# A helical minibinder against SpoIIAA

The binder covers a largely helical surface of stage II sporulation protein AA (SpoIIAA), the anti-sigma F factor antagonist from Lishizhenia. A leucine-rich hydrophobic patch lies between a polar edge of serines and asparagines and a helix end leading into a glycine-rich loop.

Target sequence: MNIIHKIETASKGVLILFLQGRMLSNENFEELLGAIDKGMDEGNNNFIIDLQELTHLNSSGLNTLLKCFTKLRSAGGELVLTQVNSHIENIFEISKLKSIFNICASTREALNFLNAQEA

Starting binder: ERRSERRERRRERRRERIEYEKRLLELLQQKLEVALKKIEELGEEEEKEIEKAQEEQKKLIKQLMEVVRELRRERQEERRERRRN

Structure prediction before any mutation:
Amino acid sequence: MNIIHKIETASKGVLILFLQGRMLSNENFEELLGAIDKGMDEGNNNFIIDLQELTHLNSSGLNTLLKCFTKLRSAGGELVLTQVNSHIENIFEISKLKSIFNICASTREALNFLNAQEA
Amino acid sequence: ERRSERRERRRERRRERIEYEKRLLELLQQKLEVALKKIEELGEEEEKEIEKAQEEQKKLIKQLMEVVRELRRERQEERRERRRN
Repeated sequence: MNIIHKIETASKGVLILFLQGRMLSNENFEELLGAIDKGMDEGNNNFIIDLQELTHLNSSGLNTLLKCFTKLRSAGGELVLTQVNSHIENIFEISKLKSIFNICASTREALNFLNAQEA
Repeated sequence: ERRSERRERRRERRRERIEYEKRLLELLQQKLEVALKKIEELGEEEEKEIEKAQEEQKKLIKQLMEVVRELRRERQEERRERRRN
């Protein structure tokens, strides 16, 4: 089952990836990392990952989100997470990653955040 | 020494630093994955063991973010050099 069910251009140079279901397997992790790599190859440096439909996340999946974050930041871009439910937020808190991720309530807020980083 | 030779030496040193920092980032990512699995496995264990694992995780995260910051800074310098040429 694919973990990404939709990809949209949110604005020039910004892609939004909509995740769904259970991010638990190596196939899921490679799918996400591959989509980030492909989007970067196409000229996008900023990504929004929407987690509204994500129901399960294990430690390897969480590490994959961190890999996406570090890859984008080291390349000069940013990653923003949106629509984080309380279950996923608790996973971030227990792992001590909540303060590291850029978390916004909506796509609009994420775009405002990303525009402010360009200065 | 000539200006073009100094520029080439700076570019080579930057490339070497970037390669070193990328390998360090990969190593830290591997260590973090192990630490995350330990926290997940201890999720139903004693509070004291979880706290110890979380402190180790926080130290690794700090190191990781320092490397990410350096890689980001060096990437920006590469872009500036390309635009100047």

All structures and outcomes here are computed predictions, and none has been tested experimentally. Each candidate is built from and compared with the reference, meaning the best design so far. Mutations are always in the binder, which meets the target with two helices.

## The polar edge and its surroundings

The first candidate combines Arg6→Gly, Glu33→His and Gln57→Ala. Arg6 makes no lasting contact, Glu33 hydrogen-bonds to target Ser60 and lies against target Asn63, and Gln57 grazes target Ser95. Predicted affinity increases, and this becomes the reference. His33 keeps those interactions and also rests against target Ser60. Binder Leu32 and Leu36 gain contact with target Leu66 and Leu97, respectively, while binder Leu64 loses target Leu66. Repacking may explain the gain, but no single mutation can be credited.

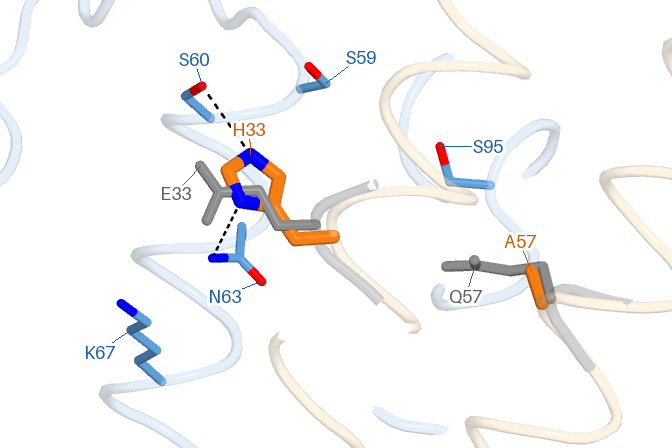
Glu33→His and Gln57→Ala, with old side chains gray, new ones orange, and target residues including Ser60, Asn63 and Ser95 blue. In every panel, a dashed line is a polar contact in that particular model; only those that persist from model to model count as bonds in the text.

Gln54→Lys replaces a residue that hydrogen-bonds to the backbone of target Ile94 and leans on target Lys96. Predicted affinity decreases sharply, with no reliable binding pose. Losing the amide's hydrogen bond, or bringing positive charge beside that lysine, could be responsible.

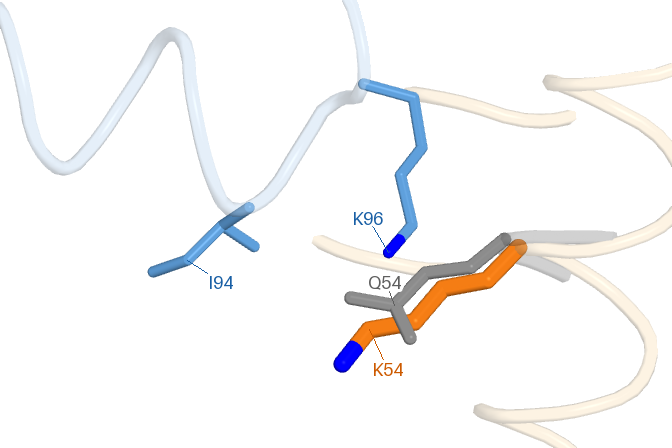
Gln54→Lys beside target Ile94 and Lys96.

Leu32→Glu comes with Arg72→Trp. Leu32 touches target Leu66. Arg72 hydrogen-bonds to the backbone of target Arg73, Gly76 and Gly77 and forms a salt bridge with target Glu78, despite the like charge of Arg73 nearby. The result is a large decrease in predicted affinity and an uncertain pose. Burying a carboxylate is costly, and tryptophan cannot reproduce arginine's polar network, so either mutation might suffice.

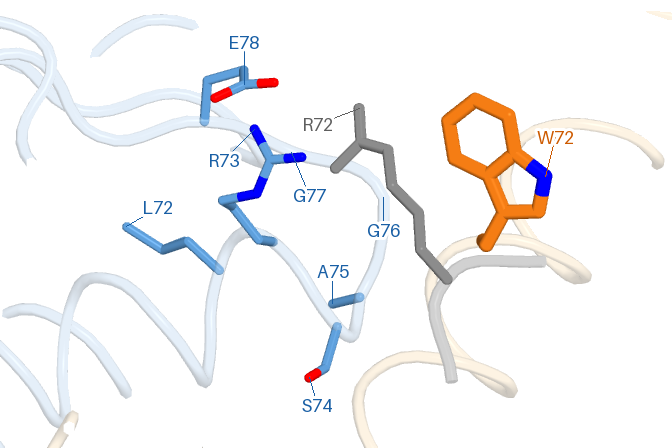
Arg72→Trp, overlaid on the reference pose, near target Arg73, Gly76, Gly77 and Glu78.

Glu40→Asp and Gln54→Ala alter the hydrogen-bond partners of target Ser59 and Ile94, respectively. Predicted affinity decreases steeply, and the binder cannot be placed confidently. Aspartate may be too short to reach, while alanine has no side-chain group for hydrogen bonding.

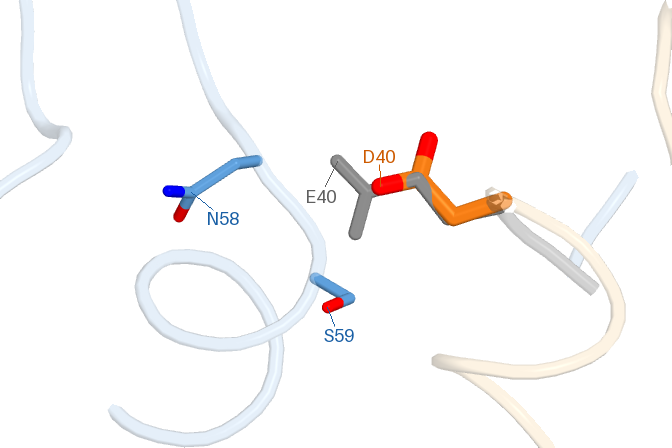
Glu40→Asp beside target Asn58 and Ser59.

## The helix end and glycine loop

Leu71→Ala trims a second-helix residue resting on target Ser74. Predicted affinity decreases, and the pose is uncertain. Even this peripheral packing appears useful.

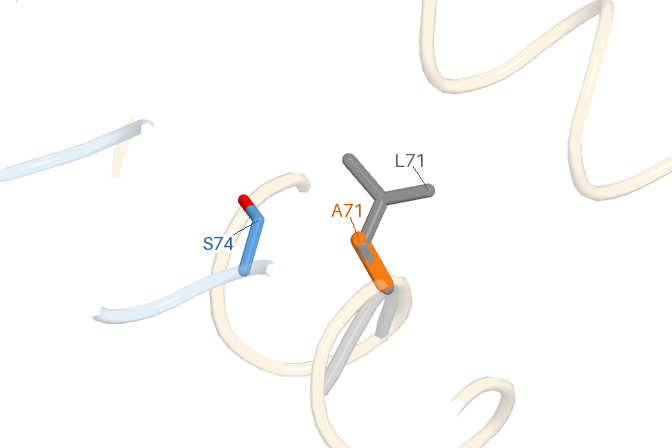
Leu71→Ala beside target Ser74.

Next come Ile61→Glu and Arg72→Tyr. Ile61 nestles against target Lys96, Leu97 and Ile100, while Arg72 holds the glycine loop. Predicted affinity decreases greatly, leaving no dependable pose. Charge in a hydrophobic site and loss of the salt bridge are both plausible causes.

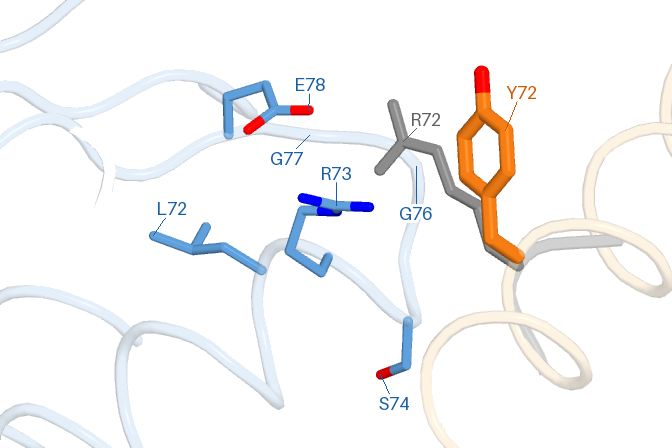
Arg72→Tyr near target Arg73, Gly76, Gly77 and Glu78.

## The hydrophobic patch and its rim

Gln29→Leu is paired with Lys58→Ala. Gln29, on the first helix, touches target Lys67 and hydrogen-bonds to target Thr70, while Lys58 lies against target Lys96. Predicted affinity increases, and both mutations carry forward. Leu29 gives up the hydrogen bond and packs against target Leu66 and Lys67, Ala58 makes no steady contact, and binder Leu64 regains target Leu66. Better hydrophobic coverage, less repulsion between lysines, or both may contribute.

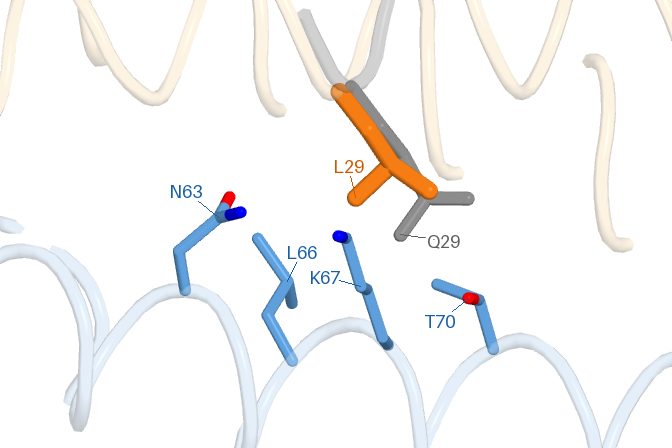
Gln29→Leu among target Asn63, Leu66, Lys67 and Thr70.

Ile39→Val, Met65→His and Arg72→Met arrive together. Ile39 touches target Ile94, Met65 covers target Phe69 and Ile100, and Arg72 bonds to the loop. There is a large decrease in predicted affinity, with no trustworthy pose. Each mutation could weaken a different contact, and their effects cannot be separated.

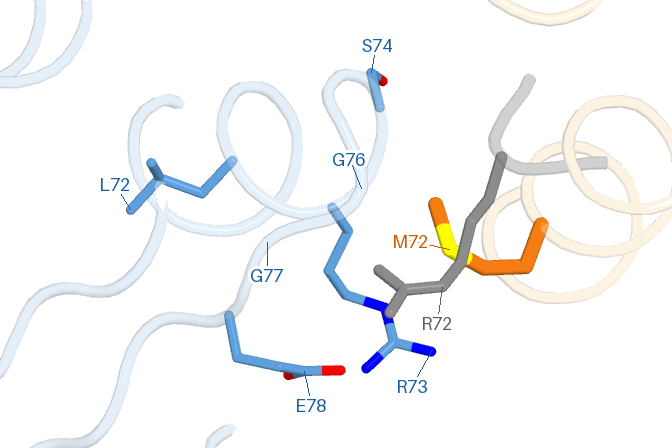
Arg72→Met near target Arg73, Gly76, Gly77 and Glu78.

Leu36→Gln and Lys37→Arg change neighbors on the first helix. Leu36 sits against target Leu62, Ser95 and Leu97, whereas Lys37 only brushes target Ser59. Predicted affinity decreases sharply, and the pose is unresolved. A polar amide among leucines seems the likelier cause, though it is not tested alone.

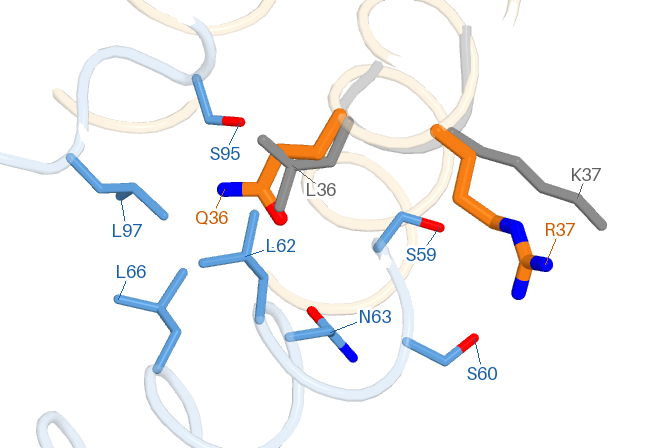
Leu36→Gln and Lys37→Arg, overlaid on the reference pose, near target Ser59, Leu62, Ser95 and Leu97.

Another candidate joins Glu40→Tyr with Val68→Ala. Glu40 touches target Asn58 and hydrogen-bonds to the side chain and backbone of target Ser59, while Val68 rests on target Thr70 and Arg73. Predicted affinity decreases greatly. Tyr40 bonds instead to the backbone of target Leu57 and contacts target Asn58, Ser59, Leu62 and Ile91. Ala68 hardly reaches the target, and binder Leu64 loses target Leu66. The tyrosine's new contacts apparently fail to repay the lost hydrogen bonds and packing.

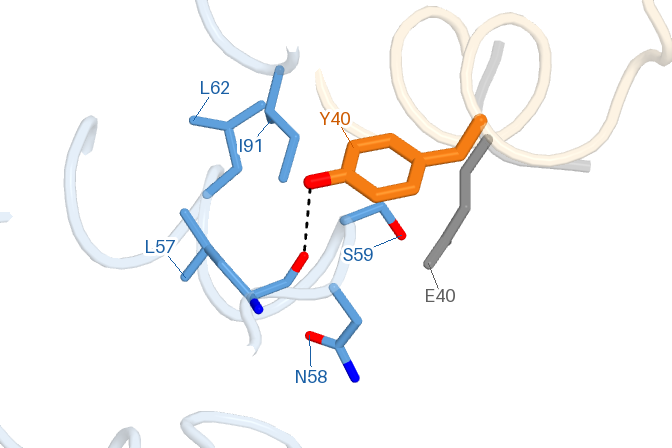
Glu40→Tyr among target Leu57, Asn58, Ser59, Leu62 and Ile91.

Leu36→Phe enlarges the residue facing target Leu62, Ser95 and Leu97. Predicted affinity increases greatly, giving a new reference. The ring keeps those partners and adds target Ser59, Asn63 and Leu66, although binder Leu32 loses its contact with that leucine. This mutation stands alone and so earns the credit, probably because the larger nonpolar side chain fills the site more completely.

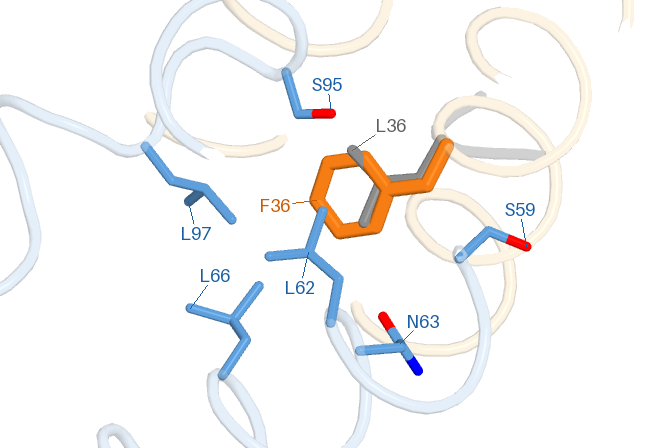
Leu36→Phe among target Ser59, Leu62, Asn63, Leu66, Ser95 and Leu97.

Ile39→Leu and Arg69→Glu change a residue touching target Ile94 and one with no stable partner. An increase in predicted affinity brings both into the reference. Leu39 still meets target Ile94, while Glu69 lies against target Arg73 and forms a salt bridge with it. The charge pair is an attractive explanation, but leucine's shape may also help.

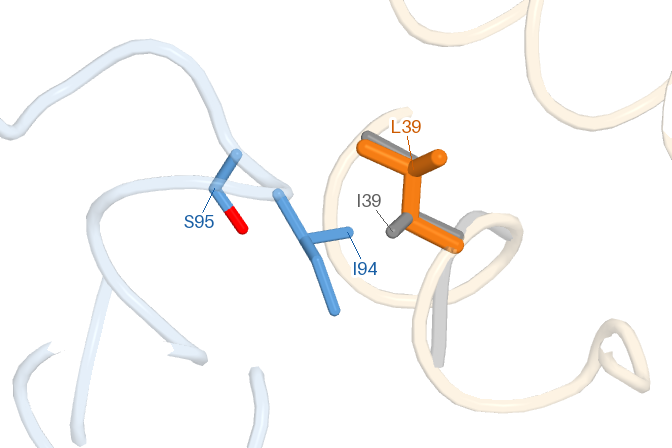
Ile39→Leu beside target Ile94 and Ser95.

## Along the binder's second helix

Leu29→Phe, Gln54→Asn and Arg72→Ile span the interface. Leu29 contacts target Leu66 and Lys67, Gln54 bonds to the backbone of target Ile94, and Arg72 engages the loop. Predicted affinity decreases steeply, without a reliable pose. The shorter amide and the isoleucine may forfeit hydrogen bonds, and the ring's effect remains unknown.

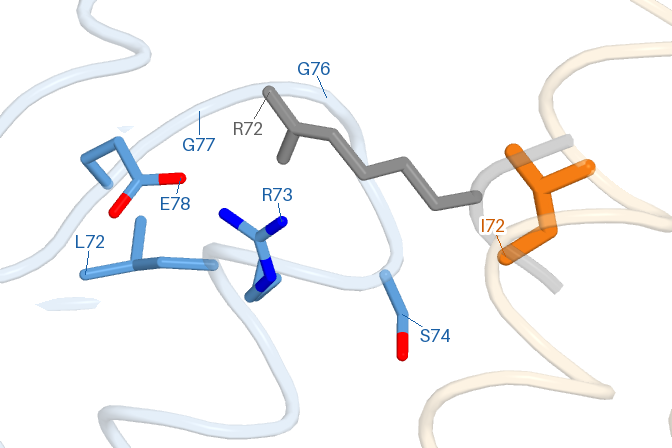
Arg72→Ile, overlaid on the reference pose, near target Arg73, Gly76, Gly77 and Glu78.

Gln54→Met and Leu71→Gln replace the partners of target Ile94 and Ser74, respectively. A large decrease in predicted affinity follows, and the placement is doubtful. Methionine resembles glutamine in size but lacks its amide, which fits a need for that hydrogen bond, although lost leucine packing could also matter.

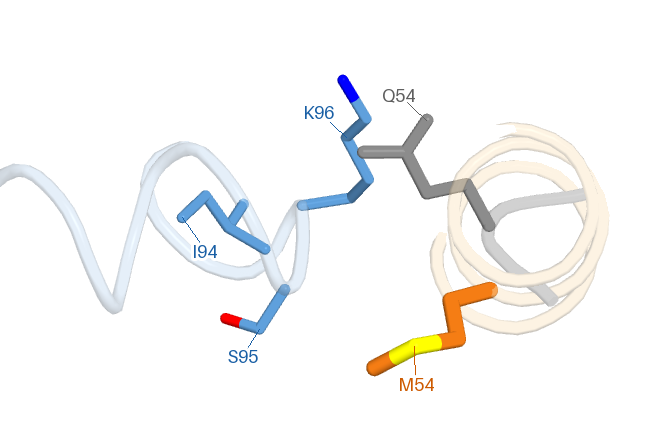
Gln54→Met beside target Ile94, Ser95 and Lys96.

Leu64→His changes a residue lying against target Leu66 and Thr70. Predicted affinity decreases sharply, and no convincing pose emerges. A rigid, polar ring probably suits this site less well than an aliphatic side chain.

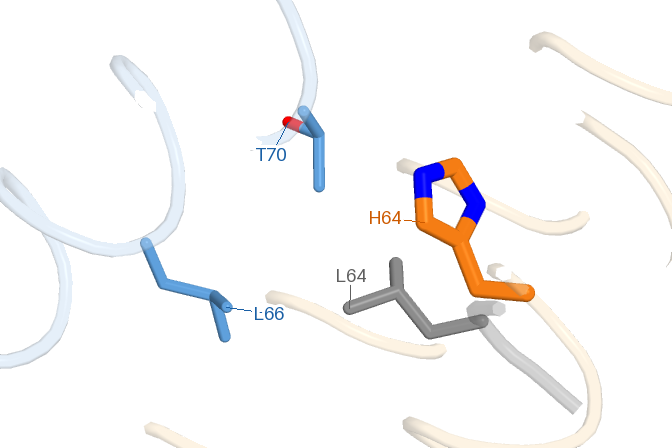
Leu64→His beside target Leu66 and Thr70.

Ile61→Leu accompanies Arg75→His. Ile61 contacts target Lys96, Leu97 and Ile100, and Arg75 touches target Ala75 and hydrogen-bonds to its backbone. Predicted affinity is essentially unchanged, so the reference stays. Both replacements preserve these interactions, and Leu61 also reaches target Leu66. The positions seem to tolerate substitutes that do the same job.

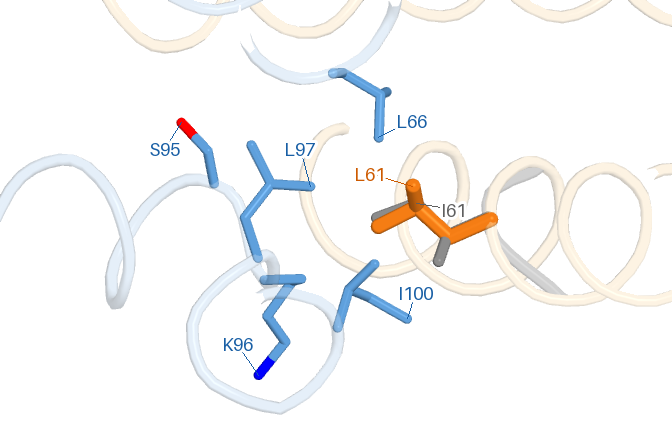
Ile61→Leu among target Leu66, Lys96, Leu97 and Ile100.

Ala57→Glu, Val68→Lys and Arg75→Lys all fall on the second helix. Ala57 skims target Ser95, Val68 meets target Thr70 and Arg73, and Arg75 bonds to target Ala75. Predicted affinity decreases greatly, with the pose left uncertain. Repulsion between binder Lys68 and target Arg73 is one possible cause among these changes.

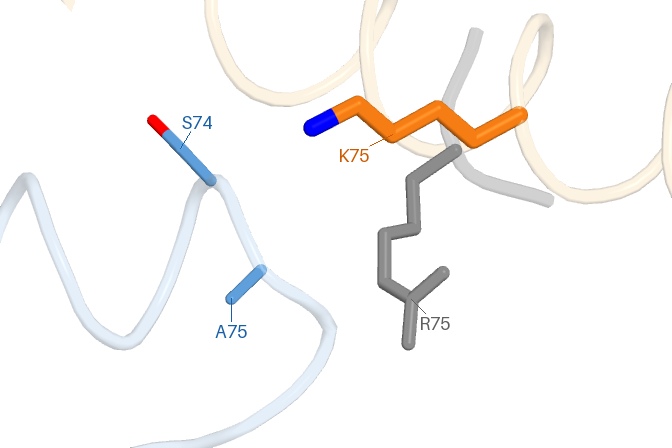
Arg75→Lys, overlaid on the reference pose, beside target Ser74 and Ala75.

Leu64→Thr shortens the side chain covering target Leu66 and Thr70. The decrease in predicted affinity is large. Thr64 merely grazes target Thr70, and binder Leu39 loses target Ile94. Together with the histidine result, this suggests that the position needs both reach and nonpolar character.

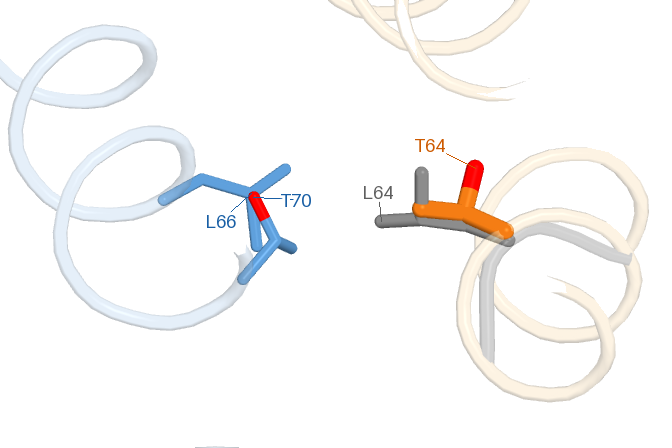
Leu64→Thr beside target Leu66 and Thr70.

## The whole interface

The best design is the reference established by Ile39→Leu and Arg69→Glu. It also carries Arg6→Gly, Gln29→Leu, Glu33→His, Leu36→Phe, Gln57→Ala and Lys58→Ala. Its predicted affinity is far higher than that of the starting binder, and its interface is modelled with confidence.

Final binder: ERRSEGRERRRERRRERIEYEKRLLELLLQKLHVAFKKLEELGEEEEKEIEKAQEEAAKLIKQLMEVVEELRRERQEERRERRRN

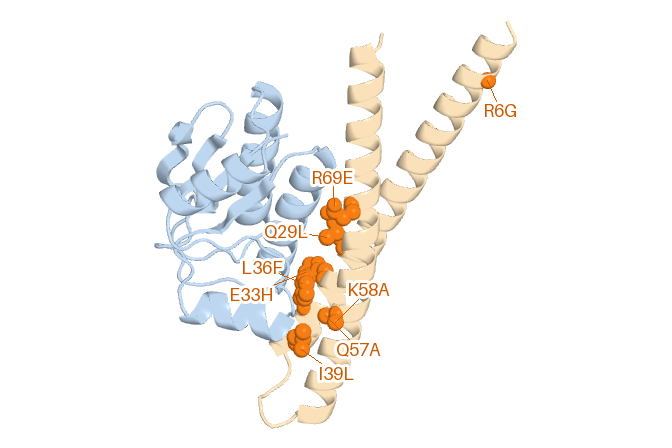
The final complex, with the target pale blue, the binder pale orange and mutated side chains as orange spheres.

The predictions favor a well-filled nonpolar center over target Leu62, Leu66 and Leu97. The clearest evidence is for phenylalanine at binder position 36 and leucine at 64. Binder Leu29, Leu39, Met65, Val68 and either isoleucine or leucine at 61 extend the packing, though their support comes from combined mutations. Further out, binder Leu71 is preferred to alanine.

Around that center, the predictions favor polar side chains of suitable length and charge: binder Gln54 for the backbone of target Ile94 and, less cleanly isolated, binder Glu40 for target Ser59, binder Glu69 for target Arg73, and binder Arg72 for the target's glycine loop and Glu78. They disfavor polar or undersized residues in the center, added lysines beside the target's positive charges, and replacing the hydrogen-bonding side chains at binder positions 40, 54 and 72.